An arginine at the end of a helix marked the site on the target, a pyridoxamine 5'-phosphate oxidase N-terminal domain-containing protein from the Terrabacteria group. Around it lay other arginines, several strands and acidic loops.

Target sequence: MSYTFNDPAIQNFLADGTRTGHLAYTASDGRPLTVPIWFVVDGDRLAFNTGATTAKARAMQRDPRVALCVDLQEPPYGFVTVQGAVELSDDLSEVARIAAACGGRYMGADRAEEFGARNGVPGELVVWITPTKVIAQLDATA

Starting antibody Fv: VH: QVQLQESGAELVRPGASVKLSCKASGYKNTYTPMNWVKQRPGQGLEWIGNILPADGDTNYNQKFKDKATLTVDKSSNTAYIQLSSPTSEDSAVYYCTRGKPIPDYWGQGTTLTVSA VL: DIQLTQSPALMSASPGEKVTMTCSASSSIDFVYWYQQKPRSSPKPWIYLTSFLASGVPARFSGSGSGTSYSLTISSMEAEDAATYYCQQNYLARLTFGGGTKLELK

All structures and outcomes were computed, so each verdict came from a prediction and none from an assay. Antibody residues are marked heavy or light and numbered sequentially along each chain; unmarked residues belong to the target. Each design was built on the best so far, the incumbent, and compared with it.

## Design 1: light L49S

Light Leu49, in CDR-L2, rested against Ala85, Thr130 and Thr132 on the target's strands. In the prediction, the swap L49S appeared to compromise binding severely. The variant could not be placed reliably on the target. Serine was probably too small and polar to cover this patch of methyl groups, and leucine stayed.

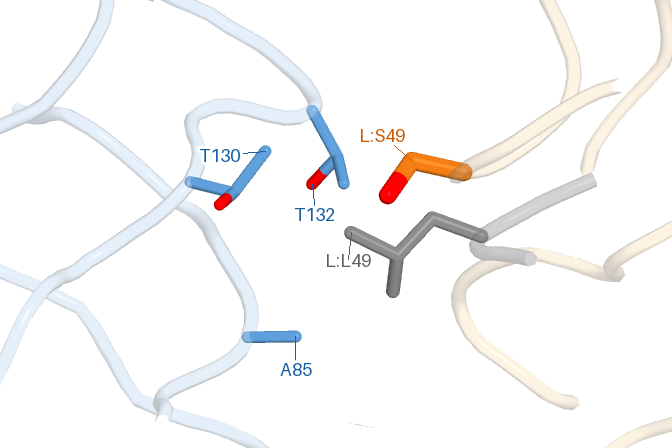
Light L49S is shown beside Ala85, Thr130 and Thr132, with the old side chain gray, the new one orange and target residues blue. Dashes in these pictures mark polar contacts in a single prediction; the text counts only contacts that most of the models share.

## Design 2: heavy P101K

Heavy Pro101, in CDR-H3, touched Gln61 and Pro64. Once P101K was in the sequence, predicted affinity was far lower, and no dependable pose emerged. A long, positive side chain may have suited the arginine-rich surface poorly, or the loop may have lost its shape. The starting design remained the incumbent.

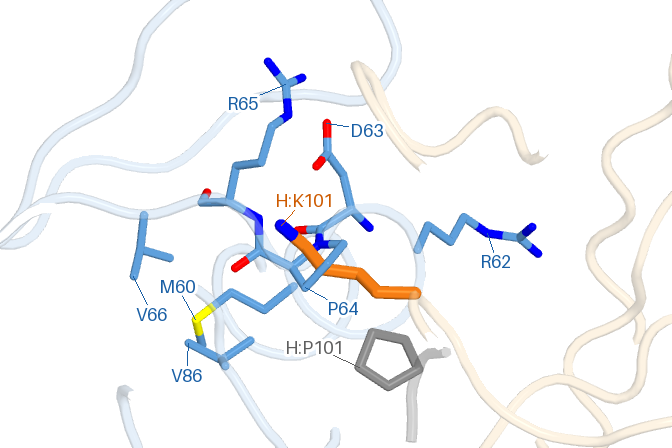
Heavy P101K is laid onto the earlier pose near Arg62, Asp63, Pro64 and Arg65.

## Design 3: heavy N29S and P33R

In CDR-H1, heavy Asn29 lay against Asp90 and heavy Pro33 against Gln61. Swapping in N29S and P33R left the antibody a stronger predicted binder, and it became the incumbent.

Heavy Ser29 had no lasting contact. Heavy Arg33 still met Gln61 but brought its charge close to Arg62, which lost its hydrogen bond from heavy Asn50. These contacts did not explain the gain, and neither swap could be credited alone.

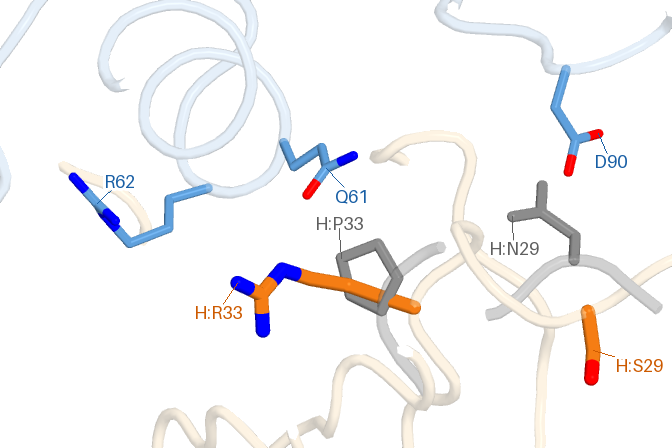
Heavy P33R and N29S are shown with Gln61, Arg62 and Asp90.

## Design 4: heavy N59Y

Heavy Asn59, in CDR-H2, had no regular partner on the target. For the N59Y variant, computed affinity rose relative to the incumbent, and the swap was kept.

Heavy Tyr59 lay against Arg62, suggesting that the ring spanned a gap that asparagine could not. Aromatic rings pair well with arginine's flat, charged end. Elsewhere, heavy Lys100 gained a hydrogen bond to the Leu88 backbone and light Leu92 reached Thr26, while heavy Tyr31 left Asp90.

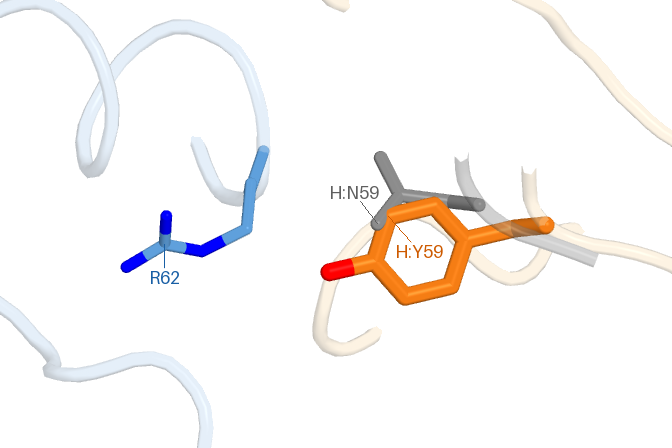
Heavy N59Y is shown beside Arg62.

## Design 5: light L92Y

Light Leu92, in CDR-L3, touched Thr26, Ser28 and Asp63, and its backbone hydrogen-bonded to Asp63. According to the model, L92Y left binding essentially unaffected. The tyrosine kept Thr26 and reached Gly30 but gave up Ser28 and Asp63, apparently an even trade. The incumbent stood.

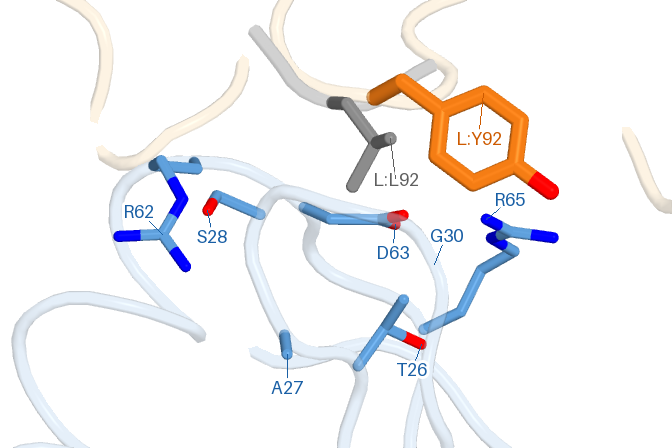
Light L92Y is shown near Thr26, Ser28, Gly30 and Asp63.

## Design 6: light N90K and L92T

Light Asn90 hydrogen-bonded to the Arg62 backbone, while light Leu92 met Thr26, Ser28 and Asp63. By computation, N90K with L92T appeared to be neutral, and neither was kept.

Light Lys90 preserved the hydrogen bond and leaned on Arg62 and Pro64, but light Thr92 only grazed Arg62 and Asp63. The heavy chain also lost contacts, including that of heavy Tyr59 with Arg62. Gains and losses may have cancelled.

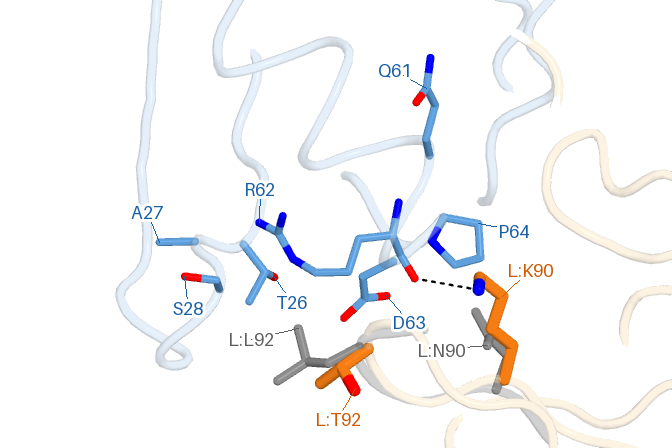
Light L92T and N90K are shown with Thr26, Ser28, Arg62, Asp63 and Pro64.

## Design 7: heavy Y31W

Heavy Tyr31 touched Ala52 and Leu125, and its backbone hydrogen-bonded to Gln61. With Y31W in place, predicted affinity was higher, making this the new incumbent.

The pose shifted, and the tryptophan lay among Ala52, Ala57, Gln61, Leu88, Asp90 and Leu125. Its larger ring probably covered this partly hydrophobic surface more fully. Its neighbors also engaged, heavy Lys28 meeting Asp91 and heavy Ser29 touching Ser89 and hydrogen-bonding to Asp90. Together these seemed to outweigh the contacts that CDR-H3 lost with Gln61, Leu88 and Ser89.

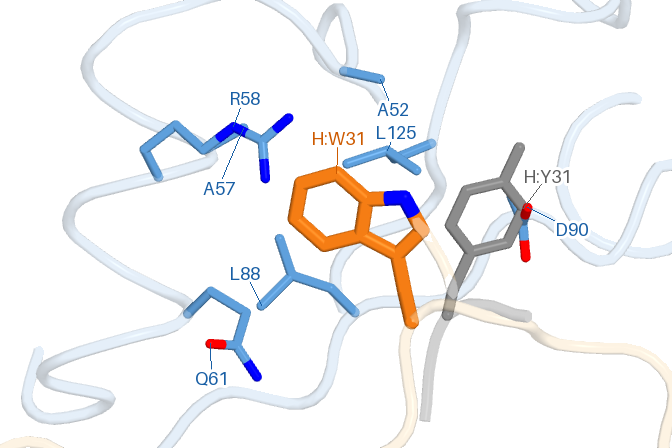
Heavy Y31W is shown among Ala52, Ala57, Gln61, Leu88 and Leu125, with the old binder laid onto the new pose.

## Design 8: heavy S29D and D55T, light F31I

Heavy Ser29 touched Ser89 and hydrogen-bonded to Asp90, heavy Asp55 formed a salt bridge with Arg58, and light Phe31 rested on Thr132. Swapping in S29D, D55T and F31I gave a weaker predicted binder, which was set aside.

Heavy Asp29 hydrogen-bonded to Ser89 but placed a negative charge beside Asp90. Heavy Thr55 scarcely reached Arg58, and light Ile31 only brushed Arg65 and Ala85. Repulsion and the missing salt bridge were plausible causes, though their effects could not be separated.

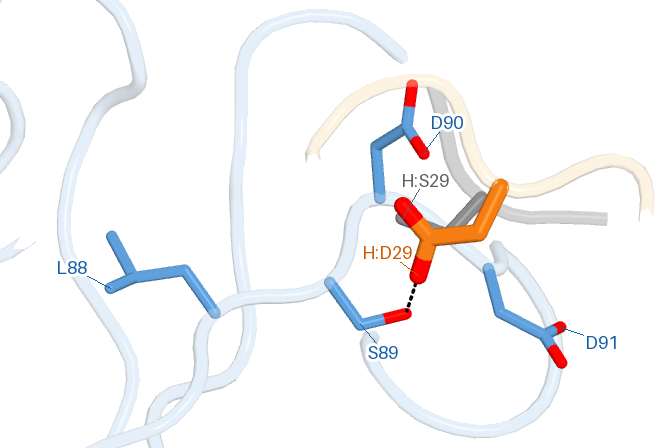
Heavy S29D is shown with Leu88, Ser89, Asp90 and Asp91.

## Design 9: heavy P101D

In the incumbent, heavy Pro101 sat against Pro64. For the P101D variant, modelled affinity fell steeply, and no trustworthy pose was found. Since side chains of either charge had now fared badly as lone swaps, the loop as it then stood probably depended on proline's rigidity or packing. The incumbent was retained.

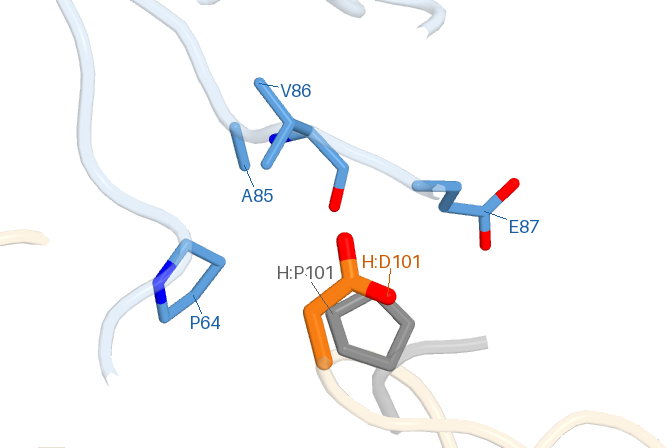
Heavy P101D is shown near Pro64, Ala85, Val86 and Glu87.

## Design 10: heavy S29K, light D30W and L92A

Heavy Ser29 hydrogen-bonded to Asp90, light Asp30 formed a salt bridge with Arg65, and light Leu92 touched Arg62 and Asp63. According to the model, S29K, D30W and L92A together decreased binding, so none was carried forward.

Heavy Lys29 still touched Asp90 and light Trp30 still touched Arg65, but the hydrogen bonds and salt bridge were gone. Light Ala92 hardly reached its partners. Trading specific polar bonds for simple contact likely contributed to the loss.

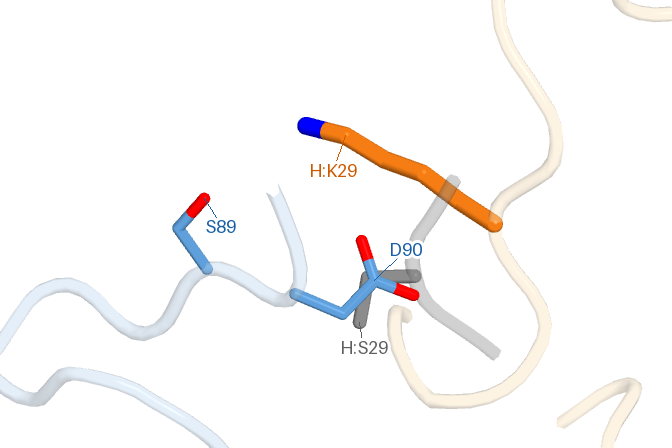
Heavy S29K is shown beside Ser89 and Asp90, with the old binder laid onto the new pose.

## Design 11: heavy W31Y and Y59N, light F52K

Heavy Trp31 covered the patch around Ala52 and Leu88, while heavy Tyr59 now only skimmed Arg62, as light Phe52 did Pro131. In the prediction, the reversions W31Y and Y59N, combined with F52K, appeared to compromise binding. The incumbent stood.

The pose moved, and light Lys52 met Thr130, while heavy Asn59 remained at the fringe of Arg62. Heavy Tyr31 contacted Ala52, Gly123 and Gln61, but its neighbors lost contacts with Ser89, Asp90 and Asp91. This was consistent with tryptophan helping to seat CDR-H1, although the other swaps may have contributed.

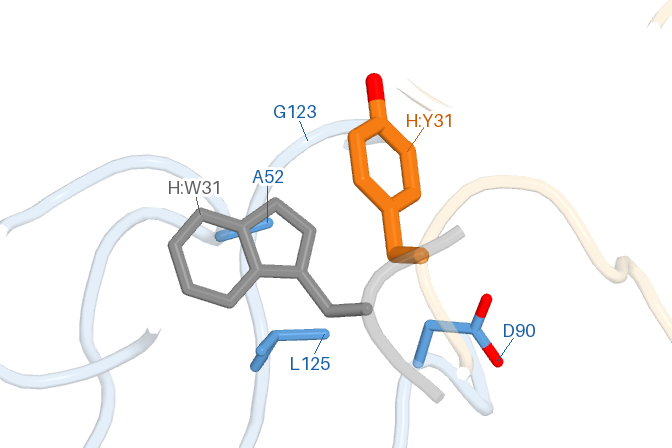
Heavy W31Y is shown with Ala52, Asp90, Gly123 and Leu125, the old binder overlaid on the new pose.

## Design 12: light N90K, L92R and A93Q

Light Asn90 no longer had a steady partner, light Leu92 touched Arg62 and Asp63, and light Ala93 shared a backbone-to-backbone hydrogen bond with Arg62. Once N90K, L92R and A93Q were introduced, expected affinity was much lower, and the design was dropped.

In a shifted pose, light Lys90 grazed Pro64, light Arg92 touched Asp63, and light Gln93 bonded to the Gln61 backbone instead of Arg62. Light Asp30 no longer lay against Arg65. Added positive charge near these arginines may have displaced the loop.

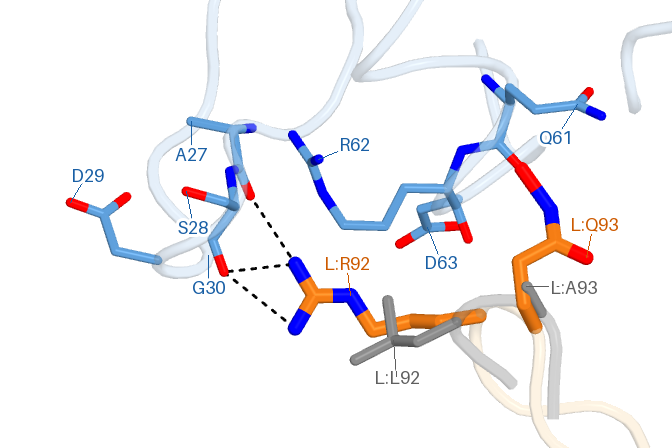
Light L92R and A93Q are shown near Ser28, Gln61, Arg62 and Asp63.

## Design 13: heavy Y59W

Heavy Tyr59 made only glancing contact with Arg62. Swapping in Y59W left the antibody a weaker binder in the model, so tyrosine stayed.

The tryptophan merely brushed Ser28, the pose shifted, and CDR-H1 lost contacts along Ser89, Asp90 and Asp91. The bulkier ring apparently could not be accommodated without disturbing the rest of the interface.

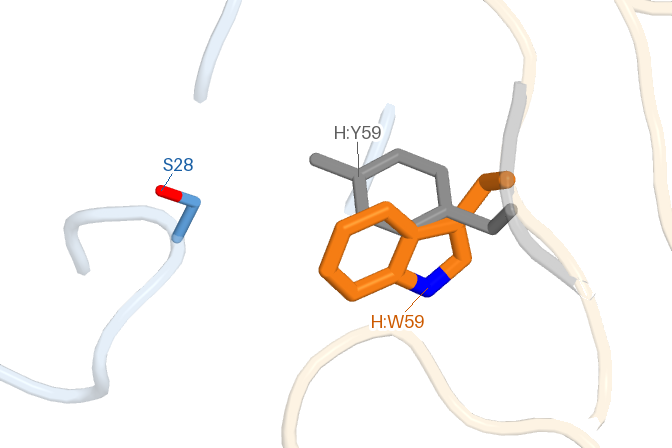
Heavy Y59W is shown beside Ser28, with the old binder laid onto the new pose.

## Design 14: heavy K100H

Heavy Lys100 lay against Glu87 and formed a salt bridge with it. For the K100H variant, predicted affinity stayed about level, and the incumbent was kept.

Histidine found no stable contact, but light Phe31 gained Arg65 and Ala85, and light Leu49 regained Ala85. Either this packing compensated, or the salt bridge had been worth little.

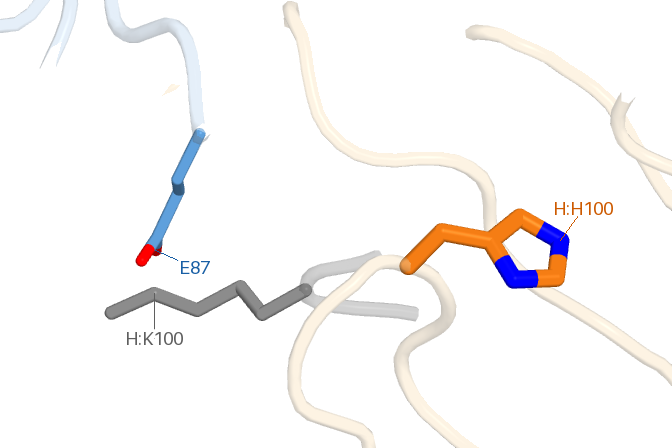
Heavy K100H is shown beside Glu87.

## Design 15: heavy G99S, P101D and D104L

Heavy Pro101 touched Pro64, whereas heavy Gly99 and heavy Asp104 had no consistent target contact. According to the model, G99S, P101D and D104L together greatly increased binding, and the design became the incumbent.

Heavy Asp101 formed a salt bridge with Arg45. Despite that aspartate's nearby negative charge, Glu87 accepted hydrogen bonds from heavy Ser99 and from the backbones of heavy Asp101 and heavy Ile102. Heavy Lys100 let go of Glu87, and heavy Leu104 made no steady contact.

Replacing proline frees a backbone NH for hydrogen bonding, yet P101D alone had been very damaging. One or both companion swaps probably let the loop adopt a shape that could use the aspartate.

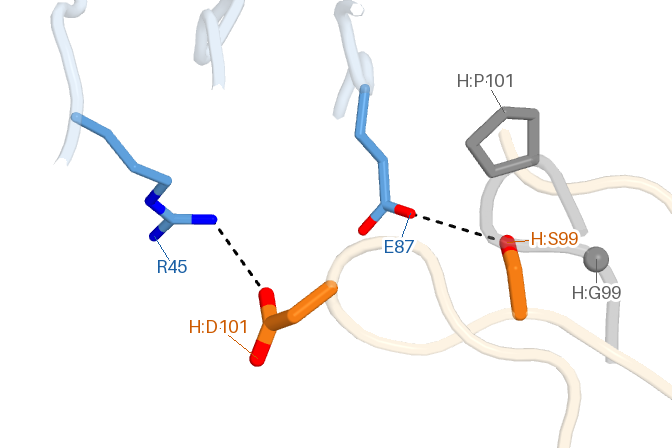
Heavy P101D and G99S are shown with Arg45 and Glu87, the old binder overlaid on the new pose.

## What the predictions favored

Design 15 was the best overall, with far stronger predicted binding than the start. It carried heavy N29S, Y31W, P33R, N59Y, G99S, P101D and D104L, with the light chain unchanged.

Final sequence: VH: QVQLQESGAELVRPGASVKLSCKASGYKSTWTRMNWVKQRPGQGLEWIGNILPADGDTYYNQKFKDKATLTVDKSSNTAYIQLSSPTSEDSAVYYCTRSKDIPLYWGQGTTLTVSA VL: DIQLTQSPALMSASPGEKVTMTCSASSSIDFVYWYQQKPRSSPKPWIYLTSFLASGVPARFSGSGSGTSYSLTISSMEAEDAATYYCQQNYLARLTFGGGTKLELK

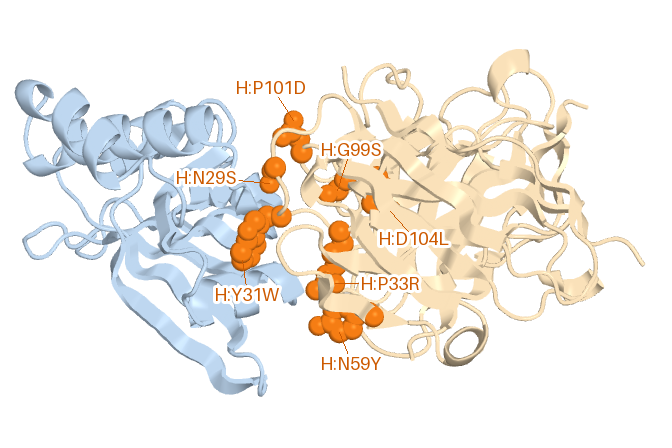
The final complex is shown with the target pale blue, the binder pale orange and side chains that differ from the start as orange spheres.

The predictions favored tryptophan at heavy 31 against the patch of Ala52, Ala57, Leu88 and Leu125, with small hydroxyl side chains at heavy 29 and 30 bonding to Asp90. In CDR-H3 they favored heavy Ser99, Asp101 and Leu104 as a set, which gave Glu87 hydrogen bonds and Arg45 an acidic partner. Tyrosine was preferred at heavy 59, although its direct contact faded. The best design also kept aspartates at heavy 55 and light 30, opposite Arg58 and Arg65, and hydrophobic side chains at light 31 and 49 over Ala85 and Thr132.

The predictions disfavored serine at light 49, tryptophan at heavy 59 and a charged residue at heavy 101 without supporting loop changes. On the weaker evidence of combined swaps, they also argued against charging heavy 29, removing the aspartates that faced arginines, or crowding CDR-L3 with positive charge.